# Designing a nanobody against RaiA

The target, bacterial ribosome-associated translation inhibitor RaiA: MKVTLTTRHFEPTQALKERIDKKLGRLDKFGRIDHLEIILELDGRIRKAELIAKLRHEVLTAKGEDHNIYNAFLIAYRKLEHQLRNYEERITSHHK

The starting binder, a nanobody: EVQLVESGGGLVQAGGSLRLSCVASGISVSTSVMAWYRQPPGNERDWVATIYAGGATYADSVKGRFTVSRDNAKNTLYLQMNSLEPEDTATYYCWDAWSNIWGQGTLVTVSS

Here is the predicted structure of the unmutated complex.
Amino acid sequence: MKVTLTTRHFEPTQALKERIDKKLGRLDKFGRIDHLEIILELDGRIRKAELIAKLRHEVLTAKGEDHNIYNAFLIAYRKLEHQLRNYEERITSHHK
Amino acid sequence: EVQLVESGGGLVQAGGSLRLSCVASGISVSTSVMAWYRQPPGNERDWVATIYAGGATYADSVKGRFTVSRDNAKNTLYLQMNSLEPEDTATYYCWDAWSNIWGQGTLVTVSS
């Protein structure tokens, strides 16, 4: 899985980096992601996260917003995780 | 002020092995999402491998032959390349995802 990260208008803390790094290992277990793009943004009082997963034939996108940047990431992460599970179910059932 | 410096490239015969090093400063390799890329002559930069806390993942073309690892004490990322083929000829770059900083590259030439 290729990974790109973009941070806008802030420097991520060491703790934030560690928490996100651990979550990436869980996404890689789906085994279908060619490229994961993570966009983290501090926009005034709003913290925004966007996750873009490029699969072989599909692009999955998830967004999250919160007053805390890790919570914004986690909102997007959970949405993406749901989409990845649904994708796996579709391709597994299709081959039965 | 992130800096990445690759080394260990050179000329090697097909079937041979090389280990590339990427010494990091301004970041800790233990908590970074880092990758190796390569640029074959006259071609675009291709992804080779990514390392994060949960392990490593590889491009299909190098899986089973290349291994990425890190030495936290030396703040260094490694790429062990075995069973080299002429198609592995490229400039190899290390990259840090958080800073989006590239190293200068190290050239690997694989002769038949």
């Amino acid at each position: 899985m290729k990974v790109t990260l973009t941070t806008r208008h802030f420097e991520p803390t060491q703790a934030l980096k560690e928490r996100i790094d651990k979550k990436l290992g869980r996404l890689d277990k789906f085994g279908r992601i060619d490229h994961l793009e993570i966009i983290l943004e501090l926009d005034g009082r709003i913290r925004k996260a966007e996750l873009i997963a490029k699969l072989r034939h599909e692009v999955l996108t998830a967004k999250g917003e919160d007053h805390n940047i890790y919570n914004a990431f986690l909102i997007a992460y959970r949405k993406l995780e749901h989409q990845l599970r649904n994708y796996e179910e579709r391709i597994t059932s299709h081959h039965k | 002020e992130v800096q990445l410096v690759e080394s260990g490239g050179g000329l090697v015969q097909a079937g041979g092995s090389l280990r590339l090093s990427c010494v990091a400063s301004g970041i800790s390799v233990s908590t970074s999402v880092m990758a190796w890329y390569r640029q074959p002559p006259g071609n675009e930069r291709d992804w080779v491998a990514t390392i994060y806390a949960g392990g490593a993942t590889y491009a299909d073309s190098v899986k089973g032959r290349f291994t990425v690892s890190r030495d936290n004490a030396k703040n260094t990322l490694y790429l062990q390349m075995n069973s080299l083929e002429p198609e592995d000829t490229a400039t190899y770059y290390c990259w840090d995802a958080w800073s989006n900083i590239w190293g200068q590259g190290t050239l690997v030439t694989v002769s038949s």

The site spans the target's N-terminal M1, the strand from K2 to T7, and a helix carrying K17, I20, D21, L24, G25 and D28. The binder meets it with all three CDR loops and some framework. Residues are numbered sequentially along each chain, not by an antibody scheme.

Every structure and outcome here is a computational prediction, and none comes from an experiment. Each mutant is made from, and compared with, the best design so far.

## 1. Y52→R

Q: Is Y52→R, in the binder's CDR2, a predicted gain or loss for binding?

A: Seemingly a loss. The tyrosine lies against target G25 and D28 and hydrogen-bonds to D28. Arginine could in principle pair with that aspartate, but the mutant finds no reliable pose. A flexible, charged chain may cover the helix less well than a flat ring.

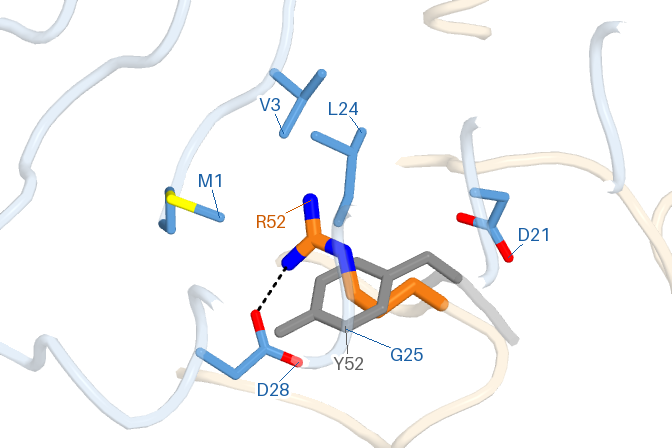
Y52→R near target G25 and D28, with the old side chain gray, the new one orange and target residues blue. In every panel, a dashed line is a polar contact in that particular model; some don't hold up in repeat predictions, and the text doesn't count them.

## 2. Y52→E

Q: Does Y52→E favour or disfavour predicted binding?

A: It disfavours it, and the mutant cannot be placed with confidence. Glutamate removes the ring and would bring a negative charge near target D28. Since both charges fare poorly, the missing ring is the likelier common cause.

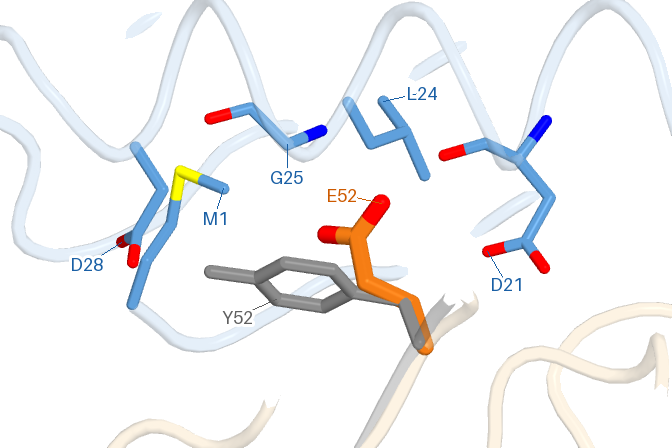
Y52→E, overlaid on the earlier pose, near target L24, G25 and D28.

## 3. V33→Q

Q: Does V33→Q, in CDR1, raise predicted binding?

A: It doesn't; it lowers it. The valine rests against V3 and L5 on the target's strand, whereas the mutant has no dependable pose. A longer, polar side chain probably suits this hydrophobic spot poorly.

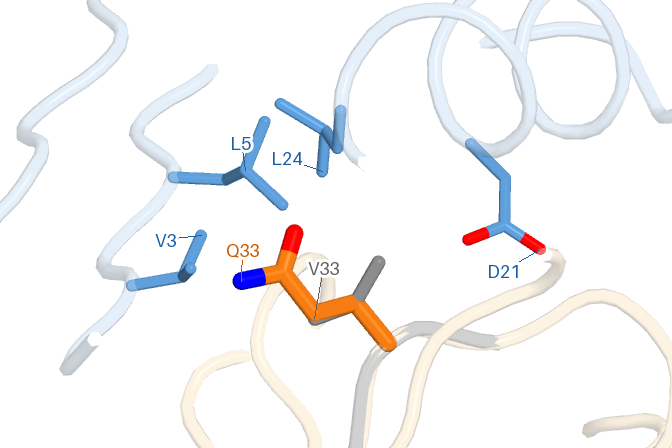
V33→Q, overlaid on the earlier pose, near target V3, L5 and D21.

## 4. G54→E

Q: Weaker or stronger in the model: the binder with G54→E, in CDR2?

A: Much stronger, and this mutant becomes the best design so far. The glycine only grazes target G25, and the glutamate makes no lasting contact. Nearby, binder T57 gains a hydrogen bond to target D28 and stops packing against M1. Replacing a flexible glycine may settle the loop, but the contacts do not explain so large a gain.

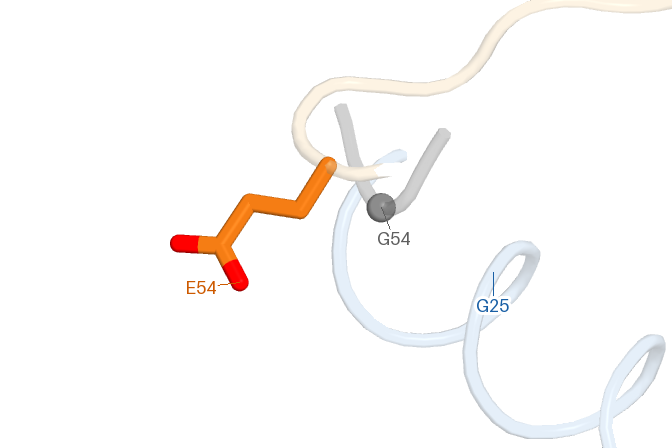
G54→E near target G25.

## 5. Y52→W

Q: Would you expect Y52→W to help this binder engage the target?

A: No, it should hinder engagement. The tyrosine now touches target M1, L24, G25 and D28. Tryptophan keeps these contacts and adds V3, but loses the hydrogen bond to D28. Touching more residues is no guarantee of a better fit, and the larger ring may sit awkwardly.

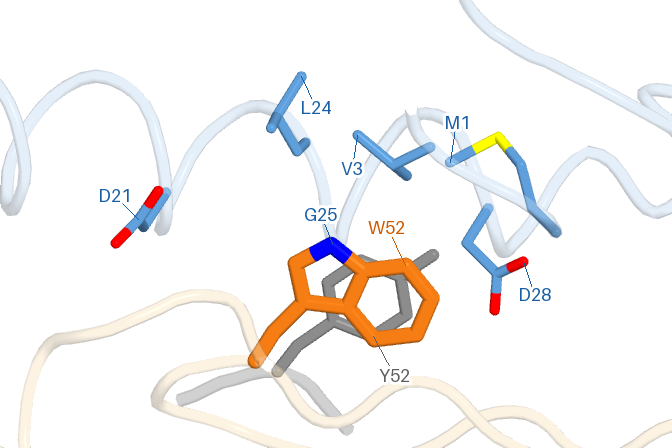
Y52→W near target M1, V3, L24, G25 and D28.

## 6. W98→Q

Q: Does W98→Q, in CDR3, compromise predicted recognition of the target?

A: Yes, severely. The tryptophan lies between strand and helix, touching target L5, T7, P12, K17, I20, D21 and L40 and hydrogen-bonding to D21. With glutamine, no convincing complex emerges. Its amide can donate a hydrogen bond but presumably cannot replace that broad nonpolar surface.

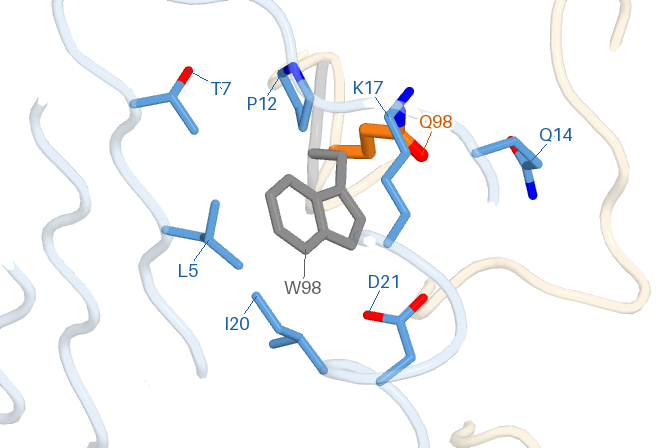
W98→Q, overlaid on the earlier pose, near target L5, P12, I20 and D21.

## 7. T57→F

Q: In the model, is T57→F, in CDR2, a gain or a loss for binding?

A: Seemingly a large loss. The threonine hydrogen-bonds to the backbone of target M1 and to D28, against which it also packs. The mutant's placement is uncertain, probably because a phenyl ring is too bulky for this polar corner.

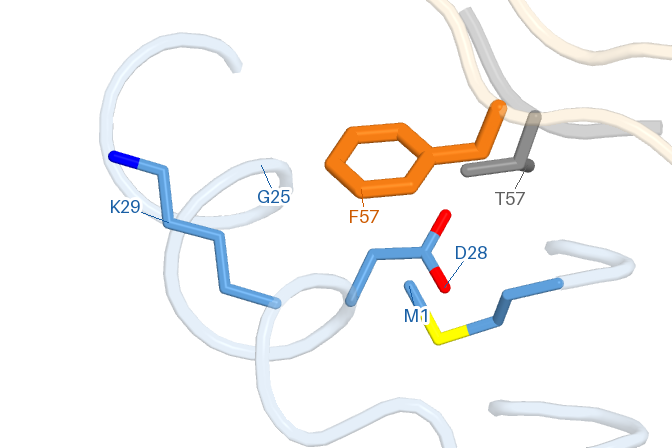
T57→F near target M1, D28 and K29.

## 8. W98→Y

Q: Does W98→Y favour or disfavour computed binding?

A: It strongly disfavours it. Tyrosine is aromatic and can donate a hydrogen bond, yet no trustworthy pose results. The pocket around target L5, I20 and L40 appears to need the size and shape of tryptophan's double ring.

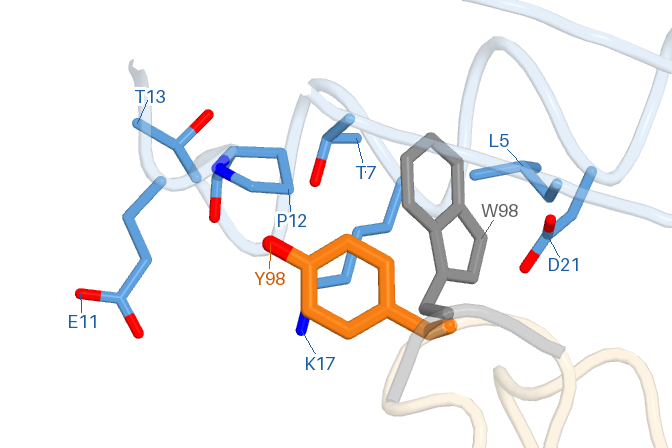
W98→Y, overlaid on the earlier pose, near target L5, T7, P12 and K17.

## 9. T57→S

Q: Does T57→S raise predicted binding?

A: It does, and the substitution joins G54→E in the best design so far. Serine keeps both hydrogen bonds, to the target's M1 backbone and D28, while giving up the packing against D28. Binder Y52 gains a hydrogen bond to the M1 backbone, and binder T31 gains contact with target E18. Shedding a methyl group may let CDR2 seat more comfortably.

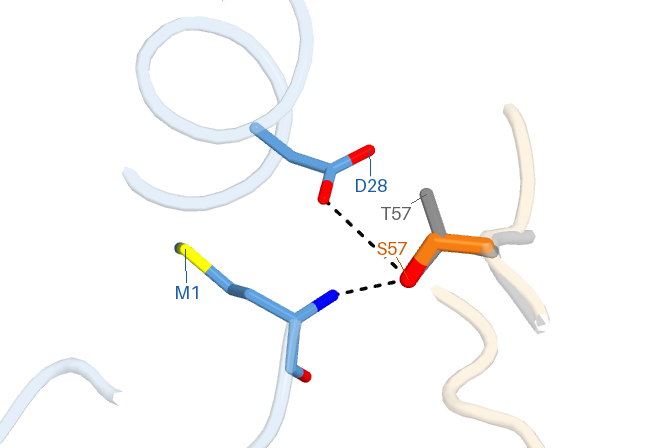
T57→S near target M1 and D28.

## 10. Y52→R with E54 and S57

Q: Is the binder with Y52→R now predicted to be weaker or stronger?

A: Much weaker. Here the tyrosine hydrogen-bonds to both the target's M1 backbone and D28, and lies against L24, G25 and D28. Arginine again leaves the pose unresolved, so the changes elsewhere in CDR2 do not seem to make the ring dispensable.

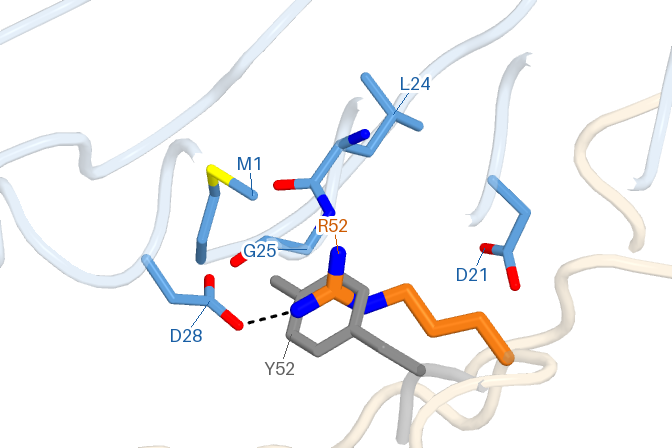
Y52→R near target M1, L24, G25 and D28.

## 11. S32→G

Q: Would you expect S32→G, in CDR1, to help engagement?

A: No, predicted engagement is about the same, and the serine stays. Both residues merely brush target D21, which suggests that the hydroxyl contributes little. Binder T31 loses its contact with target E18 at no evident cost.

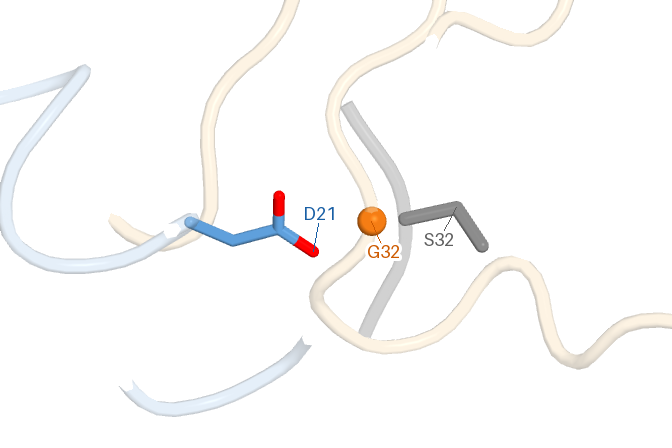
S32→G near target D21.

## 12. T31→S

Q: Does T31→S, in CDR1, compromise modelled recognition?

A: No, recognition is essentially unaffected, and the threonine stays. It hydrogen-bonds to target Q14 and packs against E18, whereas serine only skims D21. Binder A53 gains contact with target K22, and binder S57 loses its bond to D28. Either these changes offset one another or the contacts matter little.

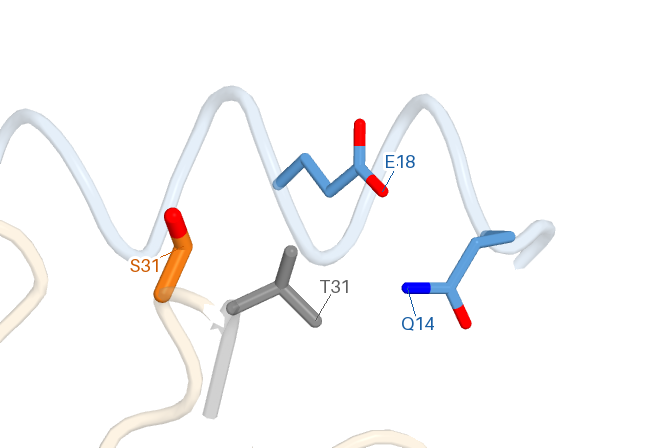
T31→S near target Q14 and E18.

## 13. W98→D

Q: Is W98→D a predicted gain or loss for binding?

A: Seemingly a heavy loss, with no credible pose. Aspartate would leave the space beside target L5, I20 and L40 largely empty. It would also put a negative charge where tryptophan donates a hydrogen bond to target D21.

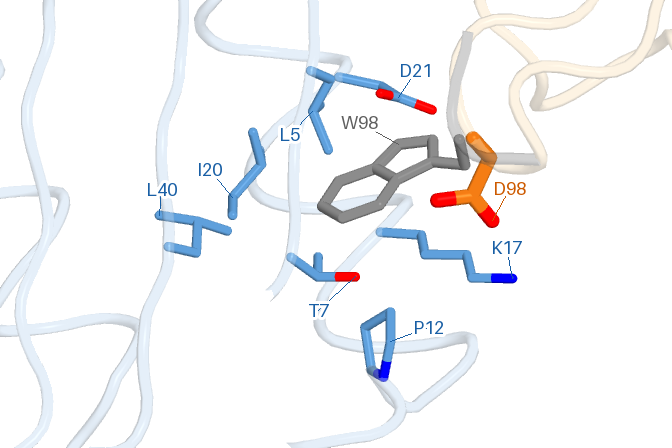
W98→D, overlaid on the earlier pose, near target L5, I20, D21 and L40.

## 14. Y52→W with E54 and S57

Q: Does Y52→W favour or disfavour predicted binding in this setting?

A: It strongly disfavours it. Tryptophan touches target M1, V3, G25 and D28, but loses L24 and the hydrogen bonds to M1 and D28. Binder V33 and W95 gain contact with target V3 and T4, respectively, without making up the difference. The bulkier ring may be shifting how the binder sits.

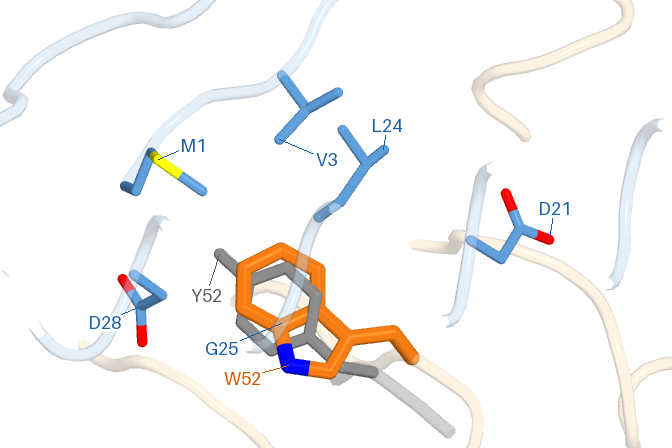
Y52→W near target M1, V3, L24, G25 and D28.

## 15. A97→L

Q: Does A97→L, in CDR3, raise computed binding?

A: It does, and the leucine is carried forward with E54 and S57. Alanine scarcely reaches target L5, whereas leucine lies along V3, T4 and L5. Binder Y52 also gains contact with target V3, while T31 and W98 stop packing against target E18 and D21, respectively. Better coverage of the strand's hydrophobic surface probably accounts for the gain.

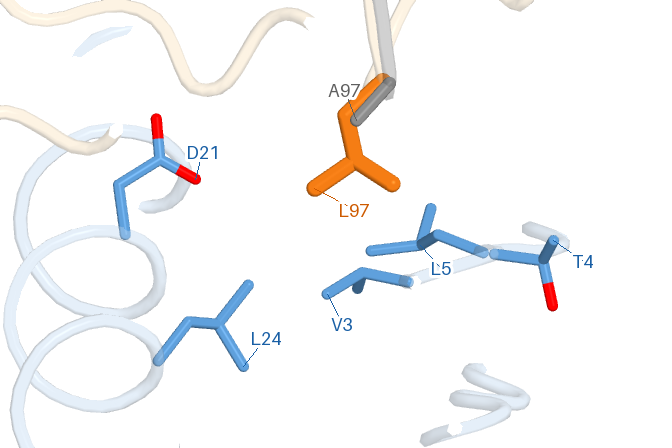
A97→L near target V3, T4 and L5.

## 16. S57→G

Q: Weaker or stronger in the model: the binder with S57→G?

A: Neither, so the serine stays. Glycine gives up the hydrogen bonds to target M1 and D28 and hardly meets either residue, while binder Y52 loses contact with target V3. The even result suggests that being small matters more here than making those bonds.

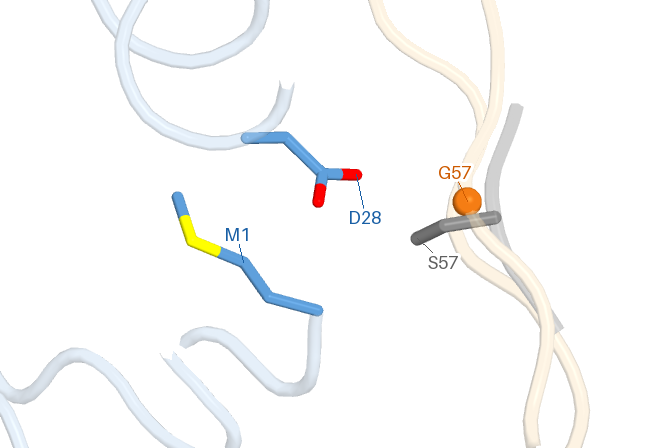
S57→G near target M1 and D28.

## 17. V33→A

Q: Would you expect V33→A to help the binder engage the target?

A: No, it should hinder engagement. The valine now packs against target D21, and alanine trades that for a hydrogen bond from its own backbone. Binder W98 regains packing against D21 but loses target T7, and binder Y52 loses its bond to the M1 backbone. Valine's compact bulk may help position the residues around it.

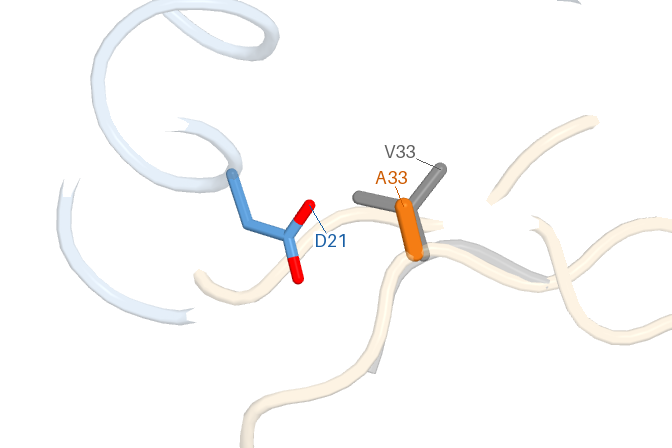
V33→A near target D21.

## 18. S57→V

Q: Does S57→V compromise predicted recognition?

A: Yes, recognition suffers. Valine packs against target D28 but makes neither of serine's hydrogen bonds, and binder Y52 loses both its bond to target M1 and its contact with V3. Since glycine manages without a hydroxyl, the likelier problem is branched, nonpolar bulk beside the aspartate.

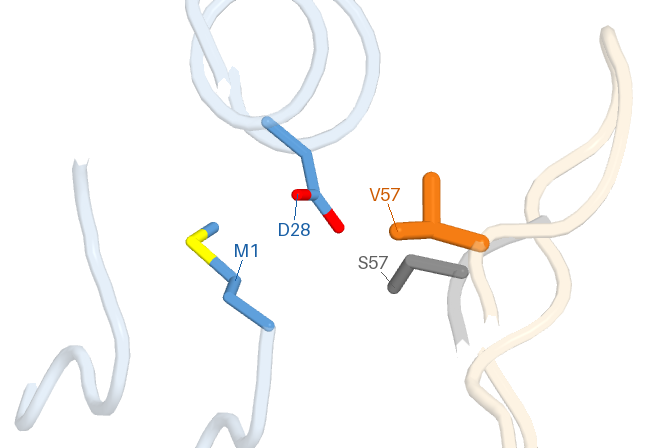
S57→V near target M1 and D28.

## 19. Y52→F

Q: Is Y52→F a gain or a loss for modelled binding?

A: Seemingly neither; it is a wash, and the tyrosine stays. Phenylalanine loses the hydrogen bonds to target M1 and D28, but keeps the packing against V3, L24, G25 and D28 and adds packing against M1. The fit of the six-membered ring thus appears to count for more than the hydroxyl.

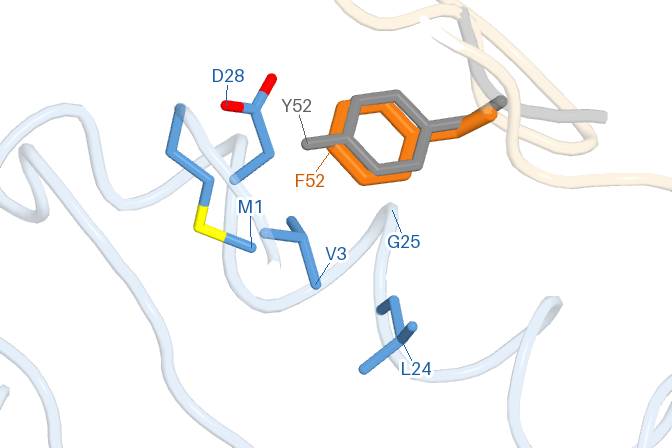
Y52→F near target M1, V3, L24, G25 and D28.

## The resulting design

The best design overall carries G54→E, T57→S and A97→L: EVQLVESGGGLVQAGGSLRLSCVASGISVSTSVMAWYRQPPGNERDWVATIYAEGASYADSVKGRFTVSRDNAKNTLYLQMNSLEPEDTATYYCWDLWSNIWGQGTLVTVSS

It is predicted to bind far better than the starting nanobody, and its interface is modelled with confidence.

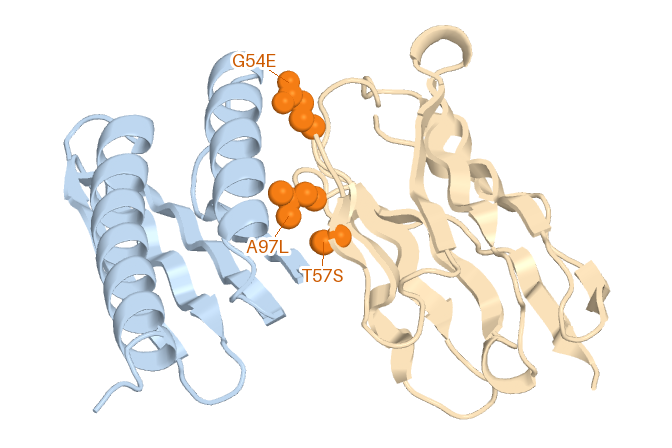
The whole final complex, with the target pale blue, the binder pale orange and the side chains that differ from the start shown as orange spheres.

## What RaiA wants from a binder

The predictions favour two aromatic anchors. Binder W98 fills the pocket between the target's strand and helix and hydrogen-bonds to D21. At binder position 52, tyrosine or phenylalanine covers target V3, L24, G25 and D28.

Around these, they favour leucine at 97 along the target's strand, valine at 33, and a small residue, serine or glycine, at 57. Glutamate at 54 gives the largest predicted gain, though it has no steady contact of its own. Binder Y37, W47 and T50, none of them varied, complete the interface at target M1 and K2, while positions 31 and 32 tolerate the small changes tried.

The predictions argue against glutamine, tyrosine or aspartate at 98, a charge or a larger ring at 52, nonpolar bulk at 57, and glutamine or alanine at 33. Across this site, a side chain's size and shape appear to matter more than any single hydrogen bond.